The target is the KH-like domain of the GTPase Der from Helicobacter hepaticus.

Target sequence: YRIPTSALNDVIAQAVAHHHIPSDHGKIVKIYYATQYATHPPQIALVSNRPESLHFSYKRYIINMLREQFDFEGVPILLSVKGKN

Starting minibinder sequence: SDADLRSMARLVKSISIAVAIDAGLPESFIRRLKRIDYLKVLRRIRRRNGLEDDEDEPEVYAQYHMSILQRIDNGEDPDAIADEIEALANQ

Computed backbone of the complex, before any changes:
């Protein structure tokens, strides 16, 4: 099961608008875009300016939003946050 | 900075290759992606968007990369995609 990149990014944008990404020690954390780069299991990259600053609770929130919009029933979703270094 | 652009180029390249492999695109296409100098690609994209050499707006690179990934998702001809990316790298 593969999510089109445009649909994935619409959901990420909605999720961020609904619940803003917490800053890290006063520094702004952004997600520039997302893409699914593997199936079996689904692997989704979030490309960020501060990949180390995206907390576990926010990643869980993103996974929950993805499960509401897309049918990953019974399949683990691997969410990797990527950026410089 | 130049270090930030190199890091973004490596990331864009590695994700593009992973997506192409997972989508089952031909080995010839994957080999073409592996040969492409993505630093030159991103420098060209930066200049096309009117940015100075010392300006860094990662949203510009993200928009470009999303467009390529969408073409892969839509089943566009891999040779046409590779031709476009190679043209950006070749000045």
């Amino acid at each position: 099961y593969r999510i089109p990149t445009s649909a994935l990014n619409d959901v990420i944008a909605q999720a961020v608008a609904h619940h803003h990404i917490p800053s890290d020690h006063g520094k702004i954390v952004k997600i520039y875009y997302a893409t699914q780069y593997a199936t079996h299991p689904p692997q989704i990259a979030l490309v960020s300016n501060r990949p180390e600053s995206l907390h576990f609770s926010y990643k869980r929130y993103i996974i929950n939003m993805l499960r509401e919009q897309f049918d990953f029933e019974g399949v683990p979703i691997l969410l990797s946050v990527k950026g410089k270094n | 900075s130049d270090a930030d652009l190199r890091s973004m180029a490596r990331l864009v390249k590695s994700i593009s290759i992973a997506v192409a492999i997972d989508a089952g695109l031909p080995e010839s296409f994957i080999r073409r992606l592996k040969r492409i100098d993505y630093l030159k690609v991103l420098r060209r994209i930066r200049r096309r968007n009117g940015l100075e050499d010392d300006e860094d707006e990662p949203e510009v690179y993200a928009q470009y990369h999303m467009s390529i990934l969408q073409r892969i998702d839509n089943g566009e001809d891999p040779d046409a995609i590779a031709d476009e990316i190679e043209a950006l790298a070749n000045q």

All the structures and binding effects described here are computed, and none has been measured in a laboratory.

For this binder, M66H is predicted to be binding-neutral. Met66, on binder helix 4, rests against the target's Asn9 and Tyr33. Histidine keeps both contacts and adds a hydrogen bond to Asn9. A new hydrogen bond need not pay, since its partners must first give up water. The starting design remains the incumbent, the best so far.

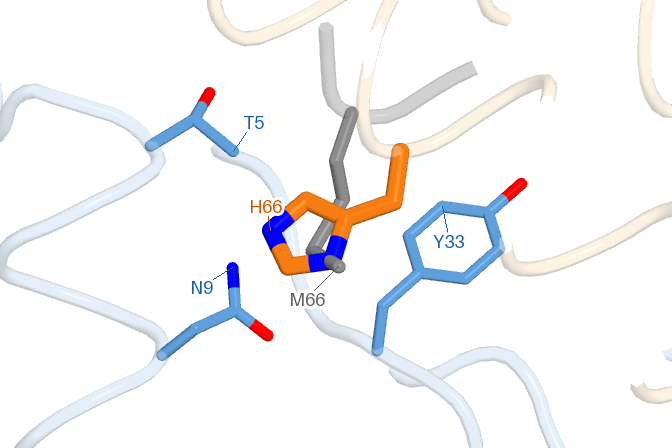
M66H near target Thr5, Asn9 and Tyr33, with the old side chain gray, the new one orange and target residues blue. The close-ups each come from a single predicted structure, whose polar contacts are dashed; a bond that most other predictions lack is treated as absent in the text.

Checked in silico, M66K looks like a large upgrade in predicted binding. Lysine lies against target Asn9 and Tyr33 as methionine did, so its own contacts do not explain the gain. Nearby, binder Leu69 picks up target Tyr33 and binder Gln70 reaches target Thr5 and Ser6, which may mean helix 4 sits better. This mutant becomes the incumbent.

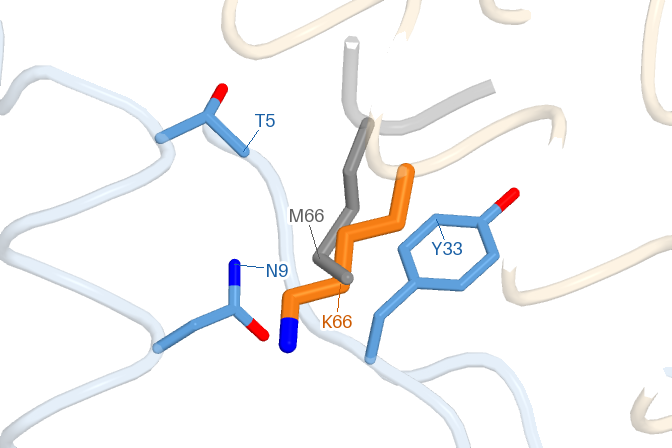
M66K beside target Thr5, Asn9 and Tyr33.

M8S/L11G/L69Q: a far worse binder in the prediction, with no reliable placement on the target. In the incumbent, Leu11 on helix 1 meets target Lys82 and Gly83, Leu69 covers target Thr5, Tyr33 and Thr35, and Met8 has no lasting contact. Removing hydrophobic packing from both helices plausibly does the damage, though the mutations cannot be separated.

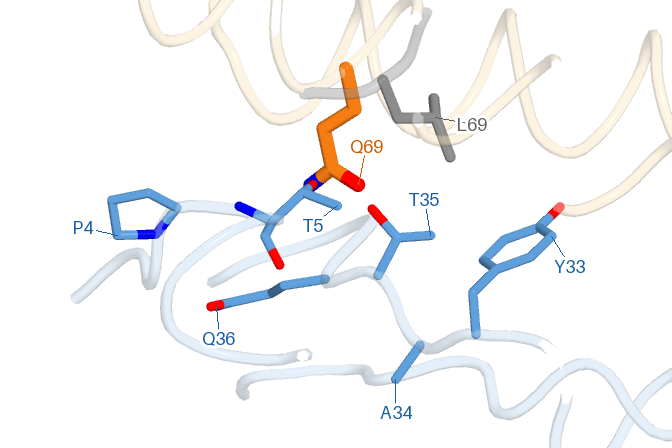
L69Q, overlaid on the incumbent's pose, near target Thr5, Tyr33 and Thr35.

The computed verdict on P58S/K66Y/D73T is a large loss. Binder Ser58 still meets target Tyr32, and Tyr66 keeps the lysine's partners. Binder Asp73, however, had a salt bridge to target Arg2, contact with Pro4 and hydrogen bonds to both the backbone and side chain of Thr5. Threonine keeps only the side-chain bond, making it the likeliest culprit.

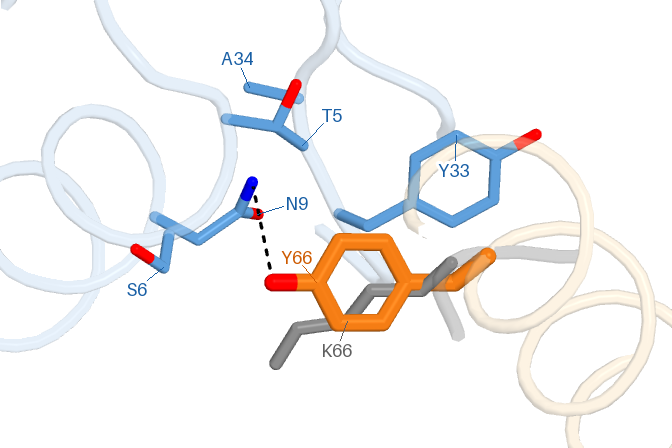
K66Y among target Thr5, Asn9 and Tyr33.

Carrying V19R, the design is expected to bind far more weakly than the incumbent. Val19 on binder helix 1 sits against target Tyr37. Arginine leaves that ring and brings its positive charge close to target Arg2, which loses its salt bridge to binder Asp73. Repulsion and lost packing probably both contribute.

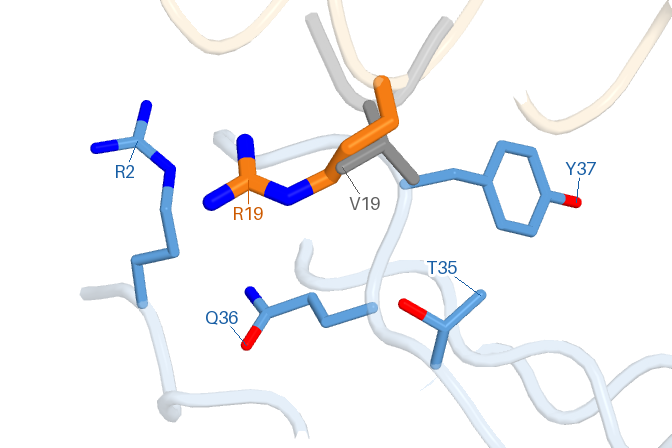
V19R with target Arg2 and Tyr37.

L11E/Q70M appears detrimental to predicted binding. At binder position 11, glutamate only grazes target Lys82 and Gly83, where leucine was packed, and forms no salt bridge to the lysine. Binder Met70 keeps target Thr5 but loses Ser6. Either mutation could be responsible, and the incumbent stays.

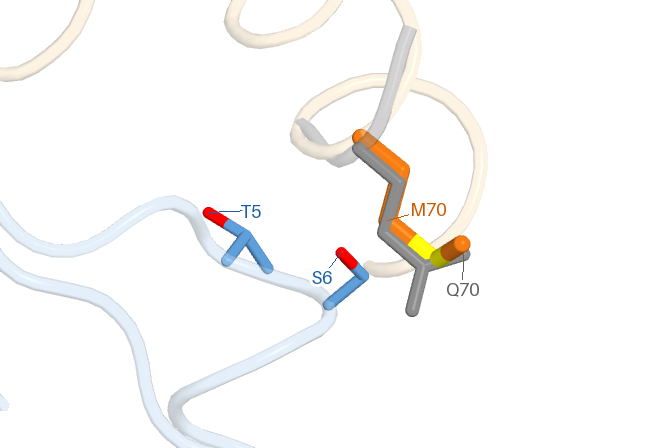
Q70M next to target Thr5 and Ser6.

For this binder, E59G/K66S is predicted to hinder binding severely, and no dependable complex emerges. Binder Glu59 had paired with target Lys30 and leaned on Tyr32, while binder Lys66 met target Asn9 and Tyr33. Glycine cannot make that salt bridge, and both new residues are poorer helix formers, so helix 4 itself may suffer.

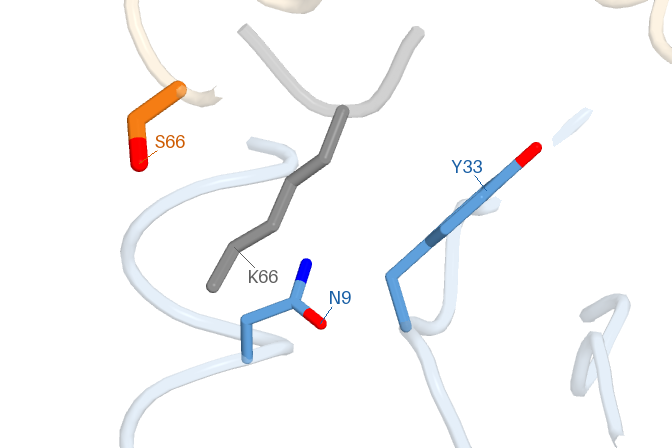
K66S, overlaid on the incumbent's pose, with target Asn9 and Tyr33.

Checked in silico, A23Q/P58A looks like an upgrade in modelled binding. On binder helix 1, Gln23 settles against target Arg2, which alanine scarcely reached. Binder Ala58 keeps proline's contact with target Tyr32. Elsewhere, binder Leu11 regains target Val47, and hydrogen bonds join binder Glu55 to target Asn49 and the backbone of binder Asp22 to target Arg2. Neither mutation can claim the credit alone, and both enter the new incumbent.

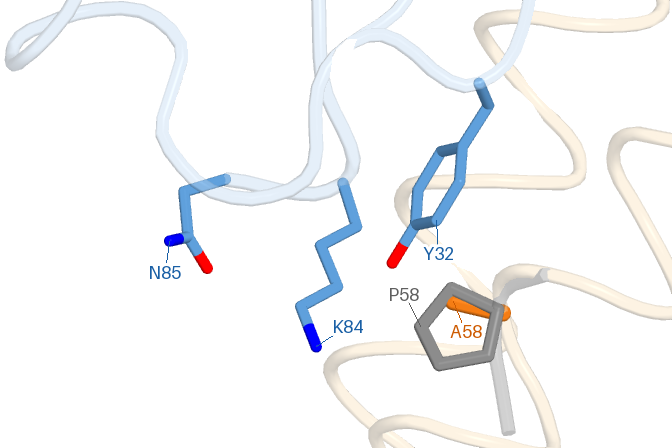
P58A near target Tyr32, Lys84 and Asn85.

D54E/Q63V/H65Y: a much worse predicted binder. Binder Gln63 had hydrogen-bonded to the backbone of target Tyr32, which valine's side chain cannot do. Binder His65 had both packed against and hydrogen-bonded to target Tyr33, whereas the larger tyrosine hardly meets it. These losses seem more important than the change at Asp54, a binder loop residue that only brushed target Lys84.

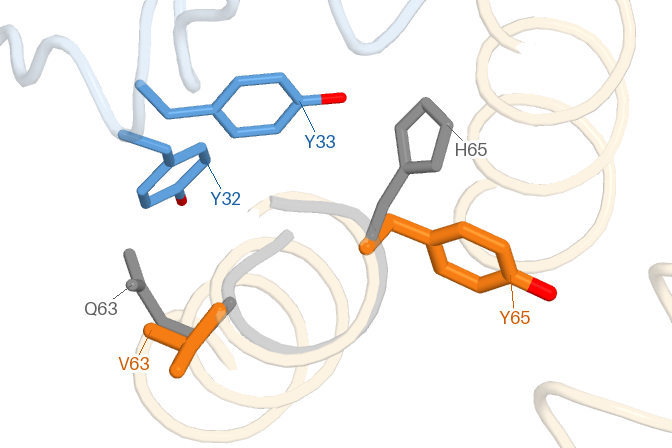
H65Y and Q63V with target Tyr32 and Tyr33.

The computed verdict on I15L is neutral. Ile15 on binder helix 1 contacts target Lys82, and leucine, which branches farther from the backbone, also reaches Tyr37 and Ala45. The wider contact brings no evident benefit, and the incumbent keeps isoleucine.

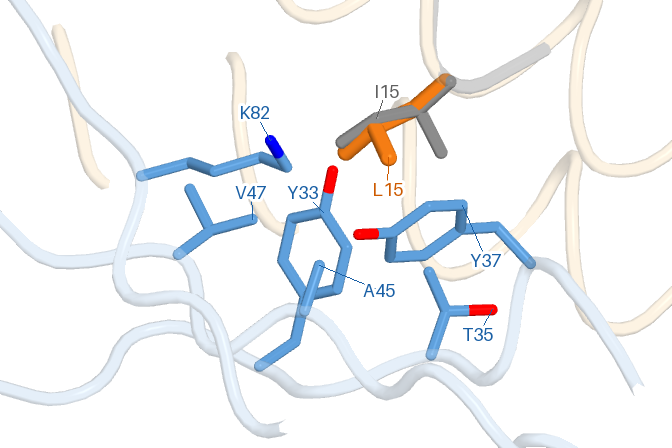
I15L facing target Tyr37, Ala45 and Lys82.

Carrying V12A/I15L/I30V, the design is predicted to bind more strongly than the incumbent, and replaces it. Binder Leu15 now spans target Thr35, Tyr37, Ala45 and Lys82. Binder positions 12 and 30, on helices 1 and 2, make no lasting target contact before or after. Since I15L alone was neutral, one or both of these smaller side chains seem to matter, perhaps by adjusting how helix 1 sits.

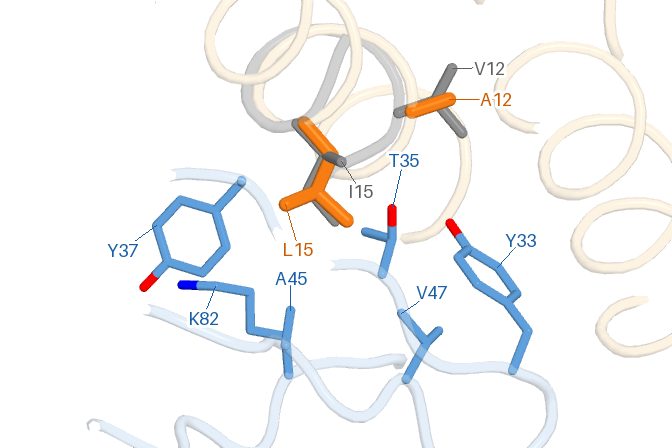
I15L and V12A with target Thr35, Tyr37, Ala45 and Lys82.

E57V appears inconsequential for modelled binding. Neither side chain engages the target from this spot on helix 4. Binder Met8 gains contacts with target Tyr32, Val47 and Gly83, while others lapse, including the salt bridge from binder Asp4 to target Lys84. The shifts may cancel, and the mutation is not kept.

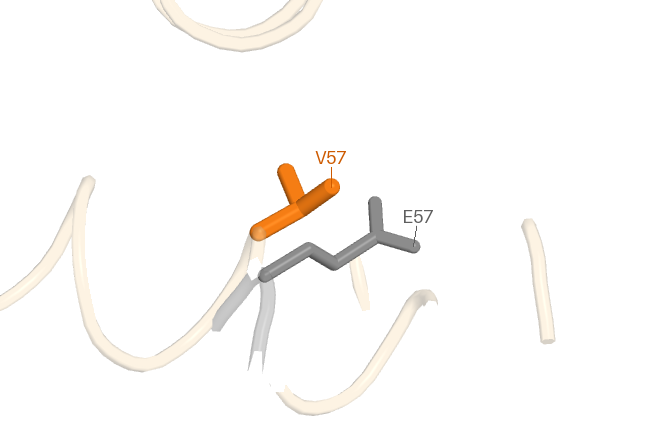
E57V, with no target residue near enough to draw.

For this binder, E55D is expected to be binding-neutral. Glu55, in a binder loop, only skims target Lys84, and the shorter aspartate has no regular partner. Binder Asp56 gains packing and a hydrogen bond with target Tyr32, but the incumbent stands.

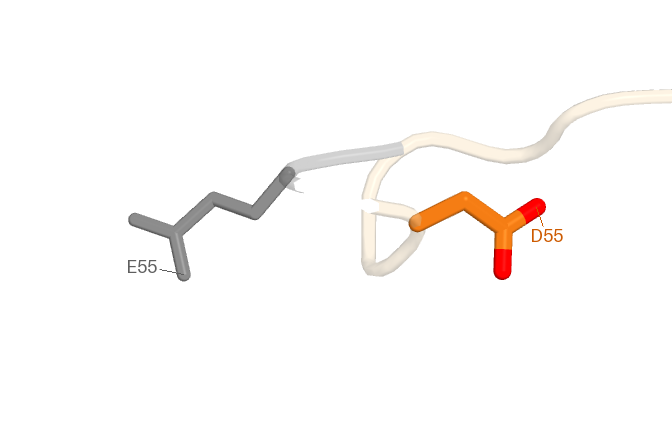
E55D, with the old binder overlaid on the new pose and no target residue close enough to show.

Checked in silico, K66Q/Q70R/D73L looks like a steep downgrade in predicted binding. Binder Gln66 keeps target Tyr33 but loses Asn9, and binder Arg70 lets go of target Thr5. Leucine at binder position 73 cannot make aspartate's hydrogen bonds to Thr5. This is a second large loss involving Asp73, though again other mutations come with it.

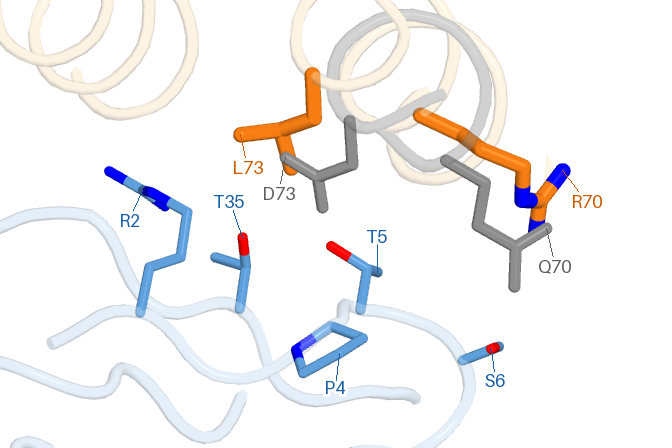
D73L and Q70R near target Arg2, Pro4, Thr5 and Ser6.

Q23A/K66A: no change in predicted binding, so neither is kept. Binder Ala23 still meets target Arg2, and binder Ala66 retains target Tyr33 while losing Asn9. Both positions figured in earlier gains, yet in this background the longer side chains seem dispensable. New contacts from binder Asp22 to target Arg2 and from binder Asp56 to target Tyr32 may compensate.

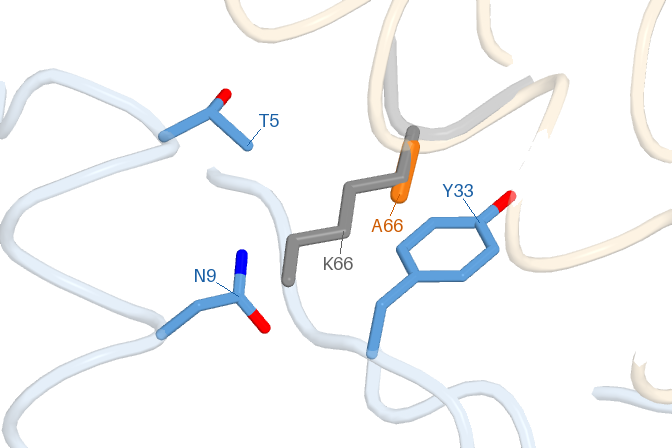
K66A beside target Thr5, Asn9 and Tyr33.

The computed verdict on E55D/Q70E is neutral. Binder Asp55 again has no regular partner, while binder Glu70 keeps target Thr5 and adds Ser6. Glutamate has nearly the shape of glutamine, and these small polar neighbors apparently tolerate its charge. The incumbent is unchanged.

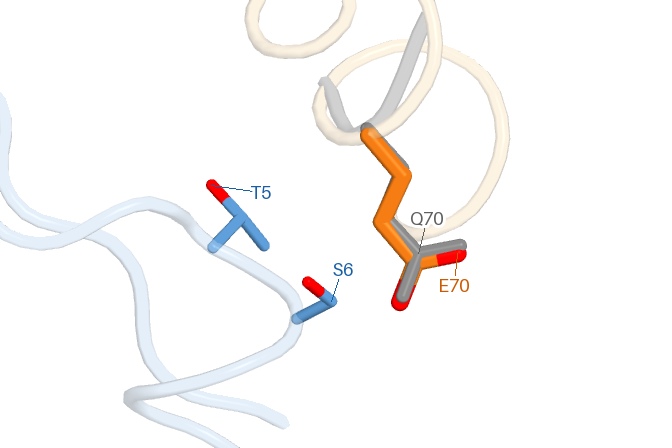
Q70E next to target Thr5 and Ser6.

Carrying D83A, the design is expected to bind no differently from the incumbent, which stays. Position 83 lies on binder helix 5, away from the interface, and neither side chain has a target partner.

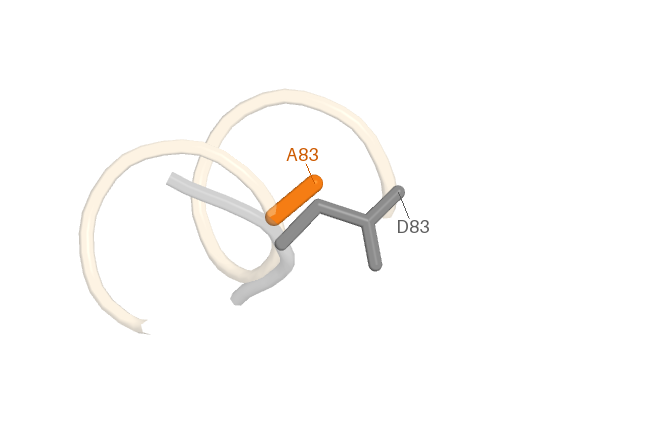
D83A, with no target residue within drawing range.

S7A appears inconsequential for predicted binding and is not adopted. Ser7 on binder helix 1 rests against target Lys84, and alanine does the same, suggesting that the hydroxyl adds little.

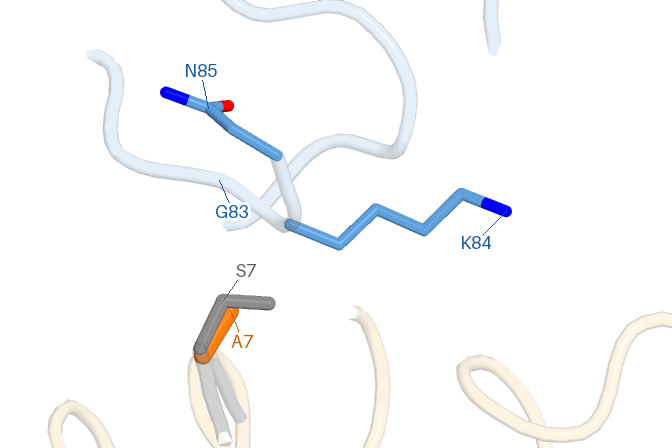
S7A alongside target Gly83, Lys84 and Asn85.

For this binder, D4A is modelled as binding-neutral, leaving the incumbent in place. Alanine on helix 1 keeps the contact with target Lys84 but gives up aspartate's salt bridge. An ion pair at the rim of an interface is often screened by water, which may be why this one is expendable.

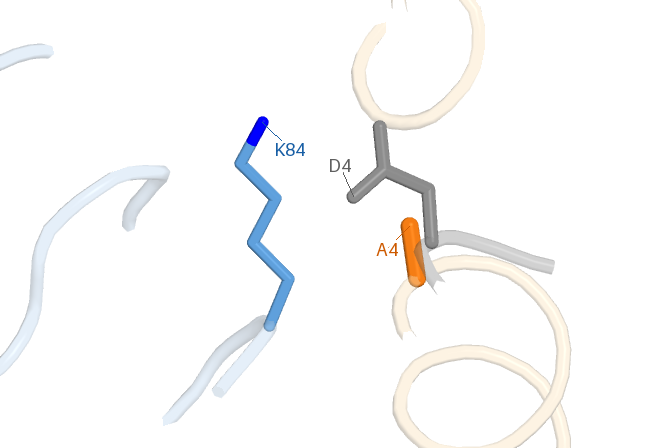
D4A beside target Lys84.

The best design overall carries V12A/I15L/A23Q/I30V/P58A/M66K. It is predicted to bind far better than the starting design, and its interface is modelled with confidence.

Final sequence: SDADLRSMARLAKSLSIAVAIDQGLPESFVRRLKRIDYLKVLRRIRRRNGLEDDEDEAEVYAQYHKSILQRIDNGEDPDAIADEIEALANQ

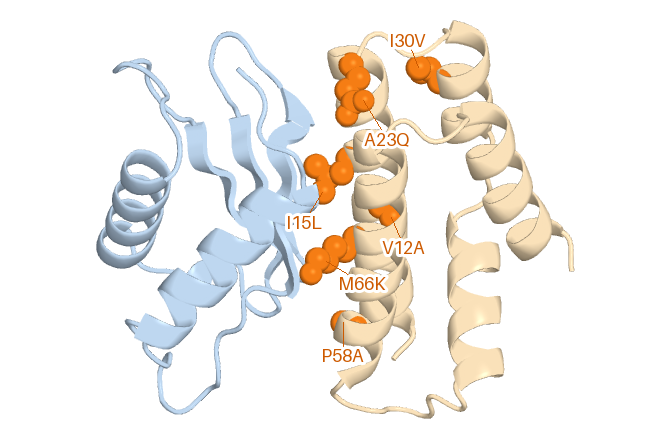
The final complex, with the target pale blue, the binder pale orange and side chains that differ from the start as orange spheres.

The predictions favor a binder that lays two helices across the target's strands, with nonpolar packing flanked by specific polar contacts. On helix 1, that means hydrophobic side chains: Leu11 against target Val47 and Lys82, and Leu15, Ala18 and Val19 around target Tyr37. Binder Asp22 pairs with target Arg2 and hydrogen-bonds to Thr39, although neither it nor Ala18 is tested by mutation. Smaller residues at binder positions 12 and 30 are favored as a set with Leu15.

On helix 4, the predictions favor an acid at 59 for target Lys30, hydrogen-bonding Gln63 and His65 for target Tyr32 and Tyr33, hydrophobic Leu69 over target Tyr33 and Thr35, and Asp73 to hold target Thr5. The evidence for each comes from combined mutations, so their separate worth is inferred. Lysine at binder position 66 is much preferred to methionine, but its charge seems inessential, since alanine does as well in a later mutant that also carries Q23A.

Binder positions 4, 7, 55, 57 and 83 tolerate the single mutations tried. What the predictions disfavor is a positive charge at binder position 19 beside target Arg2, swapping the interface leucines for glycine or polar residues, and combinations that strip helix 4 of its polar links to target Thr5, Lys30, Tyr32 and Tyr33.